# Single-residue variants of a nanobody designed against a Deinococcus PqqD family protein

Target, a PqqD family protein from Deinococcus: MNQKYEVNPDVLVTDLDDELALLDPHTSRMYTLNAVGRAIWQALRVGGKREDQLVQVVTQEFDVAASQAQADIRTLLGDLDREGLVRRV

Starting nanobody (the binder, numbered sequentially along its chain): QVQLVETGGGLVQPGGSLRLSCAASGFILGNYFMGWARQVPGKGLEWVSYIETSEDISYQDSVKGRFTISRDNAKSTVYLQMNSLKPEDTAVYYCATVIIAPQGMLIFWSWGQGTQVTVSS

A model of the two together, with the target as the first chain:
Amino acid sequence: MNQKYEVNPDVLVTDLDDELALLDPHTSRMYTLNAVGRAIWQALRVGGKREDQLVQVVTQEFDVAASQAQADIRTLLGDLDREGLVRRV
Amino acid sequence: QVQLVETGGGLVQPGGSLRLSCAASGFILGNYFMGWARQVPGKGLEWVSYIETSEDISYQDSVKGRFTISRDNAKSTVYLQMNSLKPEDTAVYYCATVIIAPQGMLIFWSWGQGTQVTVSS
């Protein structure tokens, strides 16, 4: 999988310890990400990442099998992309 | 047209109580997850509580035990009972419709105009 994702720089972020609140100022929608989603978002903020790179981030920080992490990351990236919170690069 | 109107905010001393109301129109309230979020000065938006169509309820840890969300589907109204208020609870409180996306992401869609709660001595 060669597709990279990066965060939409217009999204406003509030850090809530184990969670993140994301605000899209163009739609006025607010989103909350749990601890795993927070880790993925923070990794993407550093720079564009492929799914396999995000799998490494999640499996190093959380007790989850790589195949499950990959499925969860693919679903979350799809949701984030649909909402315009990340973009494909 | 979906509309949400919050009322019941005001100025209250620490330790006091307020009850917020959210009047909903343009949809059947009981078919939606409903929730409260707040805009904290200098901090941003954060979720407070939501109630599912199943009547299962979730609270942010900082309000658990002090705040109670409820709804009256016949009156198309959501409530937030806030007890033992602290200065940190000072915020504009918003009512919203909520969706839980796959992987647990909460999406707060439609918003009211908000009601100001100020906790100060």
């Amino acid at each position: 999988m060669n597709q990279k994702y990066e965060v939409n720089p217009d999204v406003l972020v509030t850090d809530l310890d184990d969670e993140l609140a994301l605000l899209d100022p163009h739609t006025s929608r607010m989103y909350t990400l749990n601890a795993v989603g927070r880790a993925i978002w923070q990794a993407l903020r550093v720079g564009g990442k492929r799914e396999d790179q995000l799998v490494q981030v999640v499996t190093q920080e959380f007790d989850v099998a790589a195949s499950q992490a990959q499925a969860d990351i693919r679903t979350l990236l799809g949701d984030l992309d649909r909402e315009g919170l990340v973009r494909r690069v | 047209q979906v509309q949400l109107v919050e009322t019941g905010g005001g100025l209250v001393q620490p330790g006091g109580s307020l009850r917020l109301s959210c009047a909903a129109s343009g949809f059947i309230l009981g078919n939606y997850f409903m929730g409260w979020a707040r805009q904290v000065p200098g901090k941003g938006l954060e979720w407070v509580s939501y109630i599912e169509t199943s009547e299962d309820i979730s609270y942010q840890d900082s309000v658990k035990g002090r705040f109670t969300i409820s709804r009256d589907n016949a009156k198309s109204t959501v409530y937030l009972q806030m007890n033992s208020l602290k200065p940190e609870d000072t915020a504009v409180y918003y009512c919203a419709t909520v969706i839980i996306a796959p992987q647990g992401m909460l999406i707060f869609w439609s918003w009211g105009q908000g009601t100001q709660v100020t906790v100060s001595s």

All structures and outcomes described here are computed predictions, not measurements.

## I to L at position 107

With I changed to L at CDR3 position 107, the binder is predicted to bind less avidly than the starting design, the initial reference. The isoleucine rests against target Y31 and E83. The variant cannot be placed reliably on the target, so its contacts are unknown.

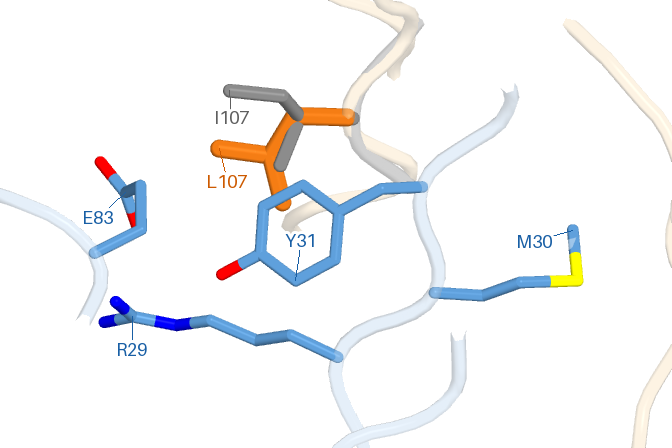
I to L at position 107, with the old side chain gray, the new one orange, and target R29, M30, Y31 and E83 blue. The close-ups each come from a single predicted structure, whose polar contacts are dashed; the discussion ignores those that don't recur across predictions.

## G to Q at position 104

Provided Q replaces G at position 104, the binder's hold is expected to loosen. The glycine only grazes target T32, and no dependable arrangement emerges with glutamine. The loop may need glycine's small size or backbone freedom.

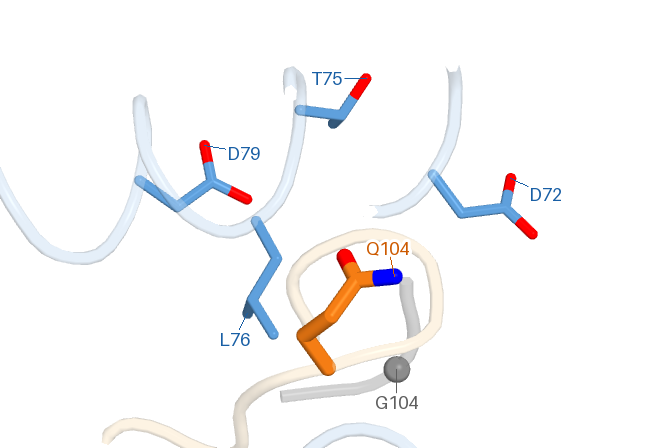
G to Q at position 104, overlaid on the reference pose, with target D72, T75, L76 and D79.

## Q to H at position 103

Assuming the binder changes from Q to H at position 103, the modelled complex is less stable. The glutamine hydrogen-bonds to target D72 and lies against T75. Where histidine would sit is uncertain, and the reference stands.

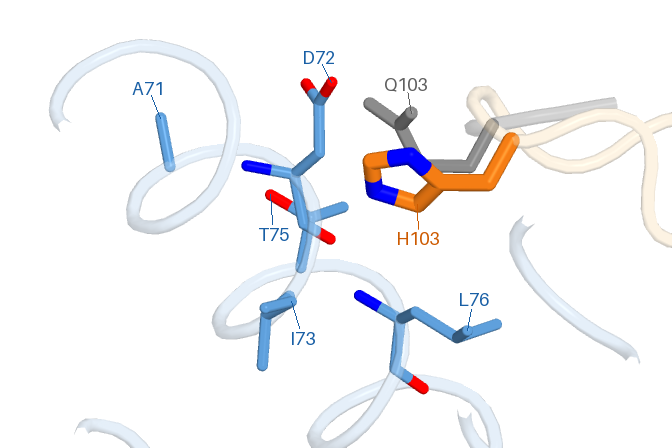
Q to H at position 103, beside target D72, T75 and L76.

## Q to S at position 103

Relative to the reference, Q to S at position 103 is predicted to bind far better. Serine gives up target D72, packs against T75 and L76, and hydrogen-bonds to D79 through both backbone and side chain. Binder A101 also reaches D79, while binder L106 loses one backbone hydrogen bond to target T32. A small polar residue plausibly lets the loop settle against this target helix. This variant becomes the reference.

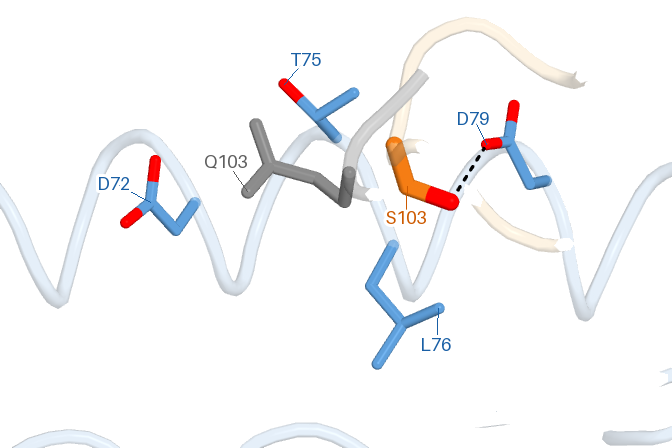
Q to S at position 103, with target D72, T75, L76 and D79.

## M to H at position 105

With M changed to H at position 105, the binder is expected to bind far less avidly. Methionine nestles among target Y31, L33, D79 and L80, between strand and helix. The variant yields no trustworthy pose, but a polar ring probably suits this largely hydrophobic site poorly.

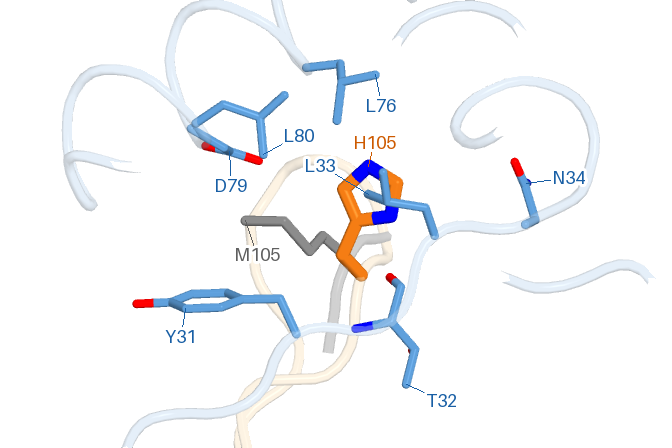
M to H at position 105, among target Y31, L33, D79 and L80.

## W to E at position 109

Provided E replaces W at position 109, the binder's predicted hold tightens. Tryptophan leans on target R29, whereas glutamate forms a salt bridge with it. Either the complementary charge or the removal of a bulky ring could account for the gain. The change joins S103 in the reference.

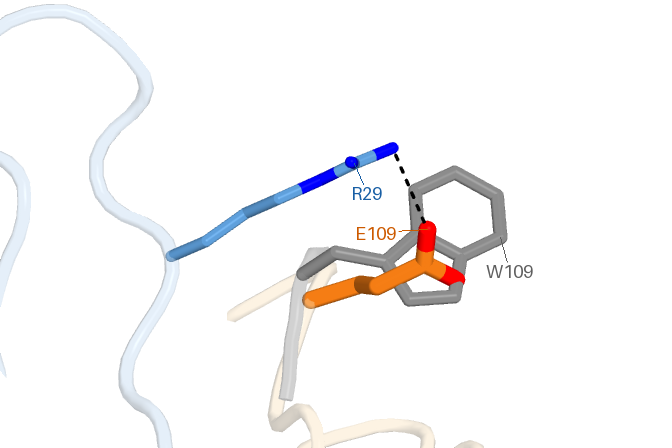
W to E at position 109, next to target R29.

## M to I at position 105

Assuming a change from M to I at position 105, the computed complex is about as stable as before. Isoleucine keeps target Y31, L33 and L80, and trades D79 for L76. Another aliphatic side chain apparently serves equally well, and the reference keeps methionine.

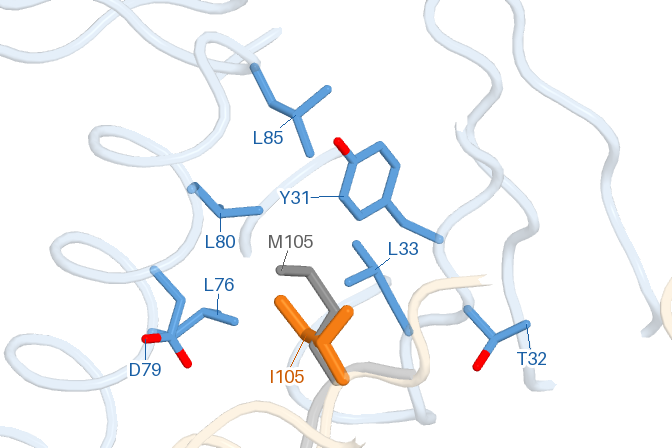
M to I at position 105, among target Y31, L33, L76, D79 and L80.

## S to L at position 103

Compared with the reference, S to L at position 103 is predicted to bind far worse. Leucine touches target D72, T75 and L76 but forfeits both hydrogen bonds to D79. Binder A101, P102 and M105 also lose D79, although binder L106 regains its second bond to target T32. The larger side chain seems to lever the loop away from the aspartate.

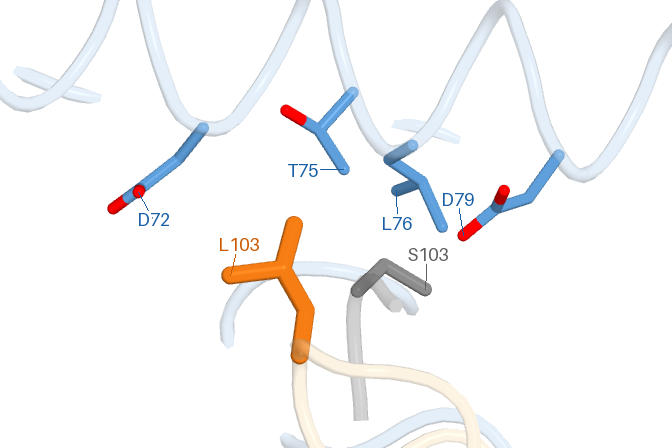
S to L at position 103, with target D72, T75, L76 and D79.

## I to L at position 107, alongside S103 and E109

With I changed to L at position 107 in the current reference, the binder is expected to bind less avidly. Isoleucine here contacts target R29, Y31 and E83, while leucine keeps only the first two. The same change is unfavorable in the starting design, suggesting that side-chain branching matters.

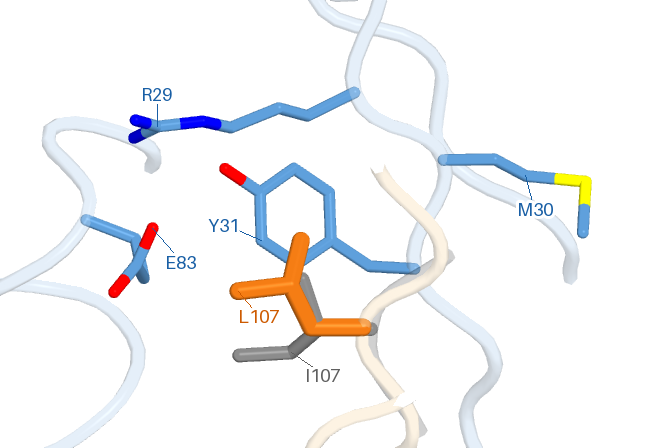
I to L at position 107, beside target R29, M30, Y31 and E83.

## S to Y at position 103

Provided Y replaces S at position 103, the modelled hold loosens greatly. No reliable pose is obtained. Tyrosine retains a hydroxyl, but presumably carries it too far from the backbone to reproduce serine's bonding to target D79.

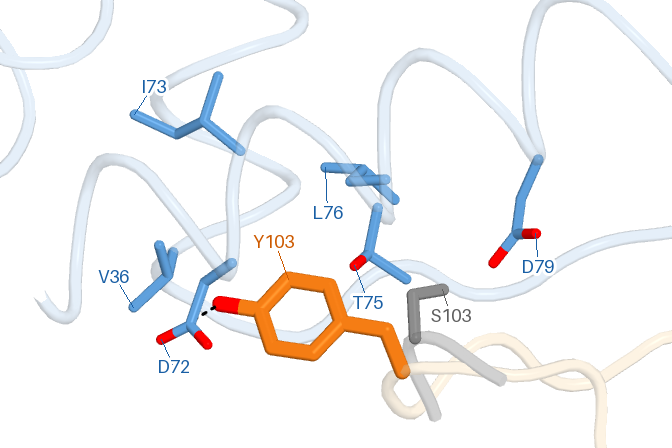
S to Y at position 103, near target D72, T75, L76 and D79.

## M to Y at position 105

Assuming a change from M to Y at position 105, the predicted complex is much less stable. Tyrosine retains all of methionine's partners and adds target L76, and binder L106 recovers its second bond to target T32. However, binder A101 and I107 lose target D79 and E83, respectively. The rigid ring may fit only by displacing its neighbors.

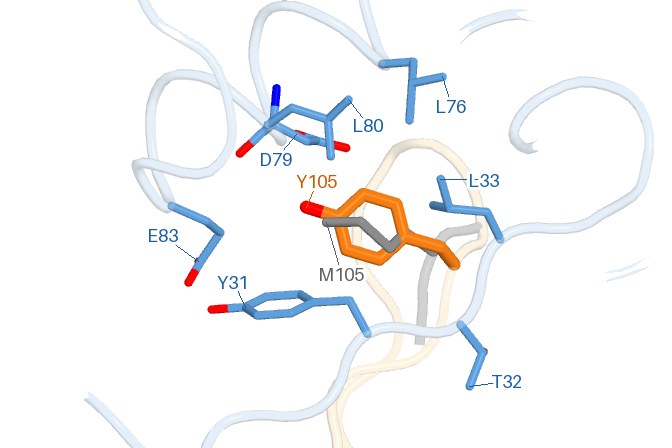
M to Y at position 105, among target Y31, L33, L76, D79, L80 and E83.

## E to V at position 109

Relative to the reference, E to V at position 109 is expected to bind about the same. Valine gives up the salt bridge and merely brushes target S28 and R29. The earlier gain here may therefore owe more to removing tryptophan than to pairing charges. Glutamate stays in the reference.

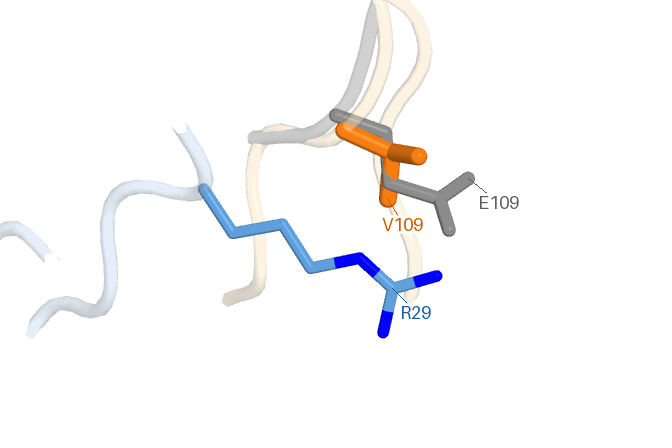
E to V at position 109, next to target R29.

## S to G at position 58

With S changed to G at CDR2 position 58, the binder is predicted to bind more avidly. Neither residue contacts the target consistently. Binder L106 regains its second hydrogen bond to target T32, but that also happens in much poorer variants, so the contacts do not clearly explain the gain. G58 is carried into the reference.

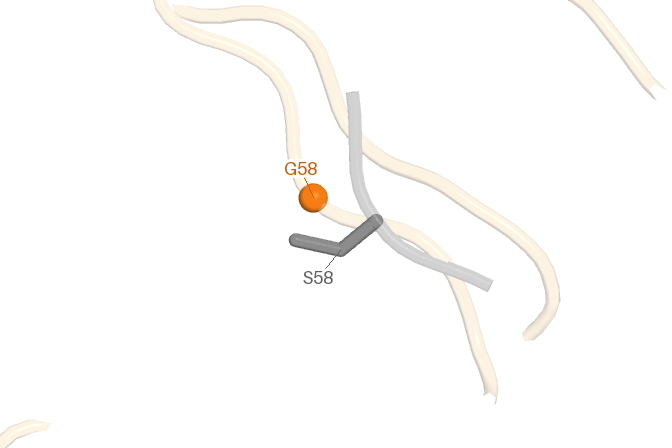
S to G at position 58, with no target residue near enough to draw.

## F to H at position 108

Provided H replaces F at CDR3 position 108, the computed hold loosens sharply. Both residues pack against target M30 and hydrogen-bond with it backbone to backbone. Elsewhere, binder P102 loses target D79, binder L106 loses one bond to target T32, and binder W111 gains packing against target S28. A more polar ring may be a poorer partner for methionine, though the local contacts reveal no difference.

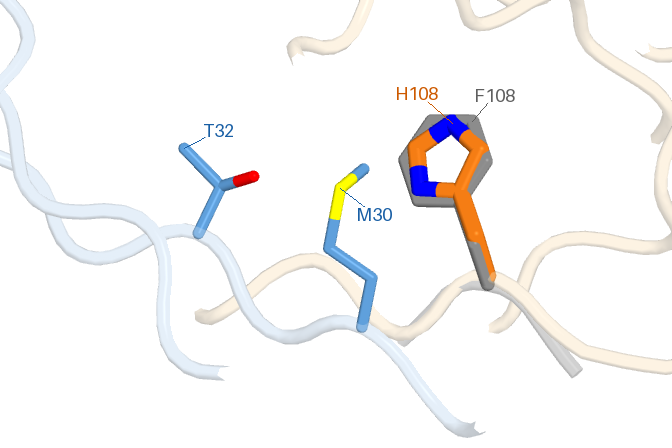
F to H at position 108, beside target M30 and T32.

## A to T at position 101

Assuming a change from A to T at position 101, the modelled complex is roughly as stable as before. Threonine keeps alanine's contact with target D79 and adds a hydrogen bond, while binder P102 loses touch with that residue. The effects may cancel, and alanine is retained.

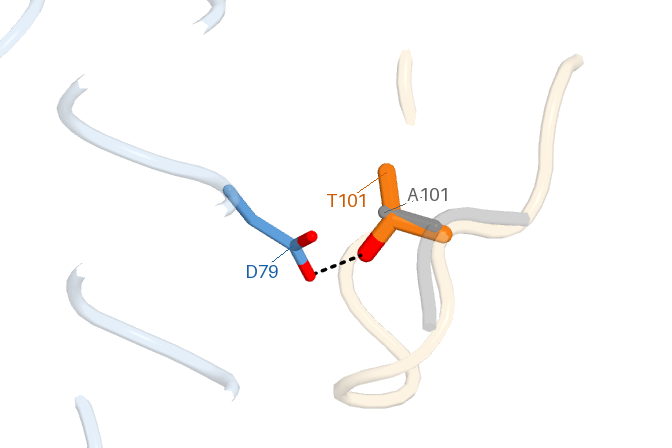
A to T at position 101, next to target D79.

## I to Y at position 107

Compared with the reference, I to Y at position 107 is predicted to bind far worse. Tyrosine still packs against target Y31 and E83 and adds a hydrogen bond to E83, but loses R29. Binder P102 also parts from target D79. The new bond apparently cannot compensate for a poorer fit.

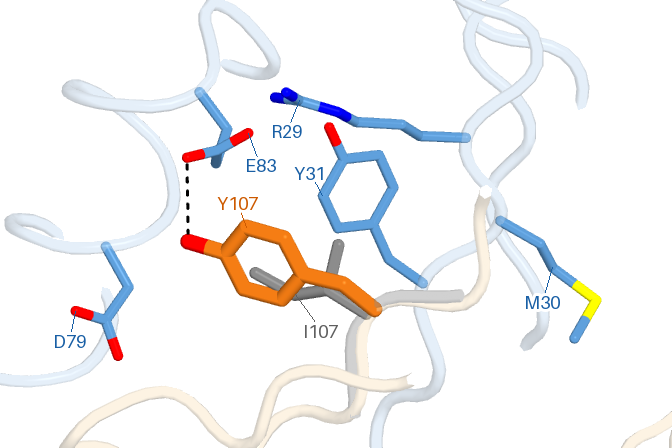
I to Y at position 107, with target R29, Y31, D79 and E83.

## L to V at position 106

With L changed to V at position 106, the binder is expected to bind much as before. Valine loses leucine's packing against target T32 but preserves both backbone hydrogen bonds, suggesting that the backbone matters most here. The reference keeps leucine.

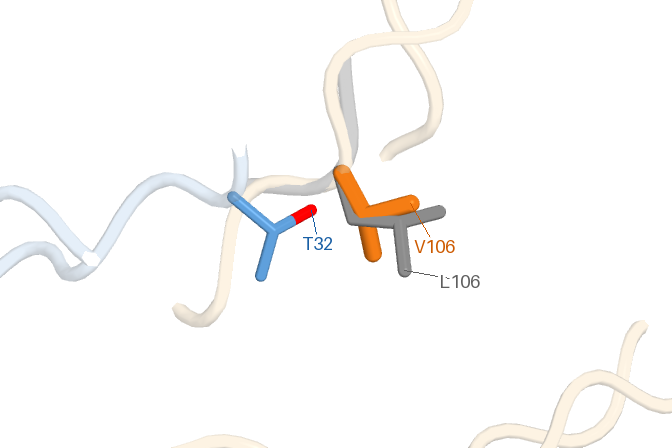
L to V at position 106, beside target T32.

## The best design and what the predictions favor

The best design combines S to G at position 58, Q to S at position 103 and W to E at position 109. It has a confidently modelled interface and is predicted to bind far better than the starting design.

Its sequence: QVQLVETGGGLVQPGGSLRLSCAASGFILGNYFMGWARQVPGKGLEWVSYIETSEDIGYQDSVKGRFTISRDNAKSTVYLQMNSLKPEDTAVYYCATVIIAPSGMLIFESWGQGTQVTVSS

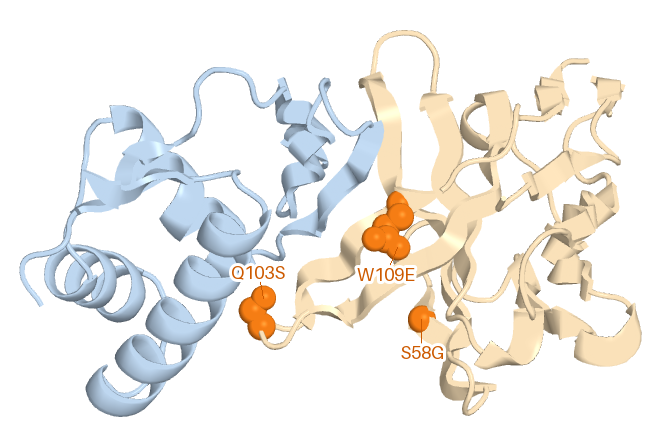
The whole final complex, with the target pale blue, the binder pale orange and side chains that differ from the start as orange spheres.

The predictions favor a CDR3 that spans a target strand and helix. Binder L106 and F108 pair their backbones with target T32 and M30 on the strand, while binder positions 101 to 103 gather around target D79 on the helix. Framework residues L45, E46, W47 and W111 add contacts whose importance is untested.

Within the binder, the preferred residues are a small, hydrogen-bonding serine at 103, glycine at 104, methionine or isoleucine at 105, isoleucine at 107 and phenylalanine at 108. Glycine at 58 helps, presumably indirectly. There is more latitude at 101 (alanine or threonine), 106 (leucine or valine) and 109 (glutamate or valine).

The predictions disfavor larger residues at 103, glutamine at 104, histidine or tyrosine at 105, leucine or tyrosine at 107, histidine at 108 and tryptophan at 109. An added contact appears to be worth little if it disturbs the fit of the surrounding loop.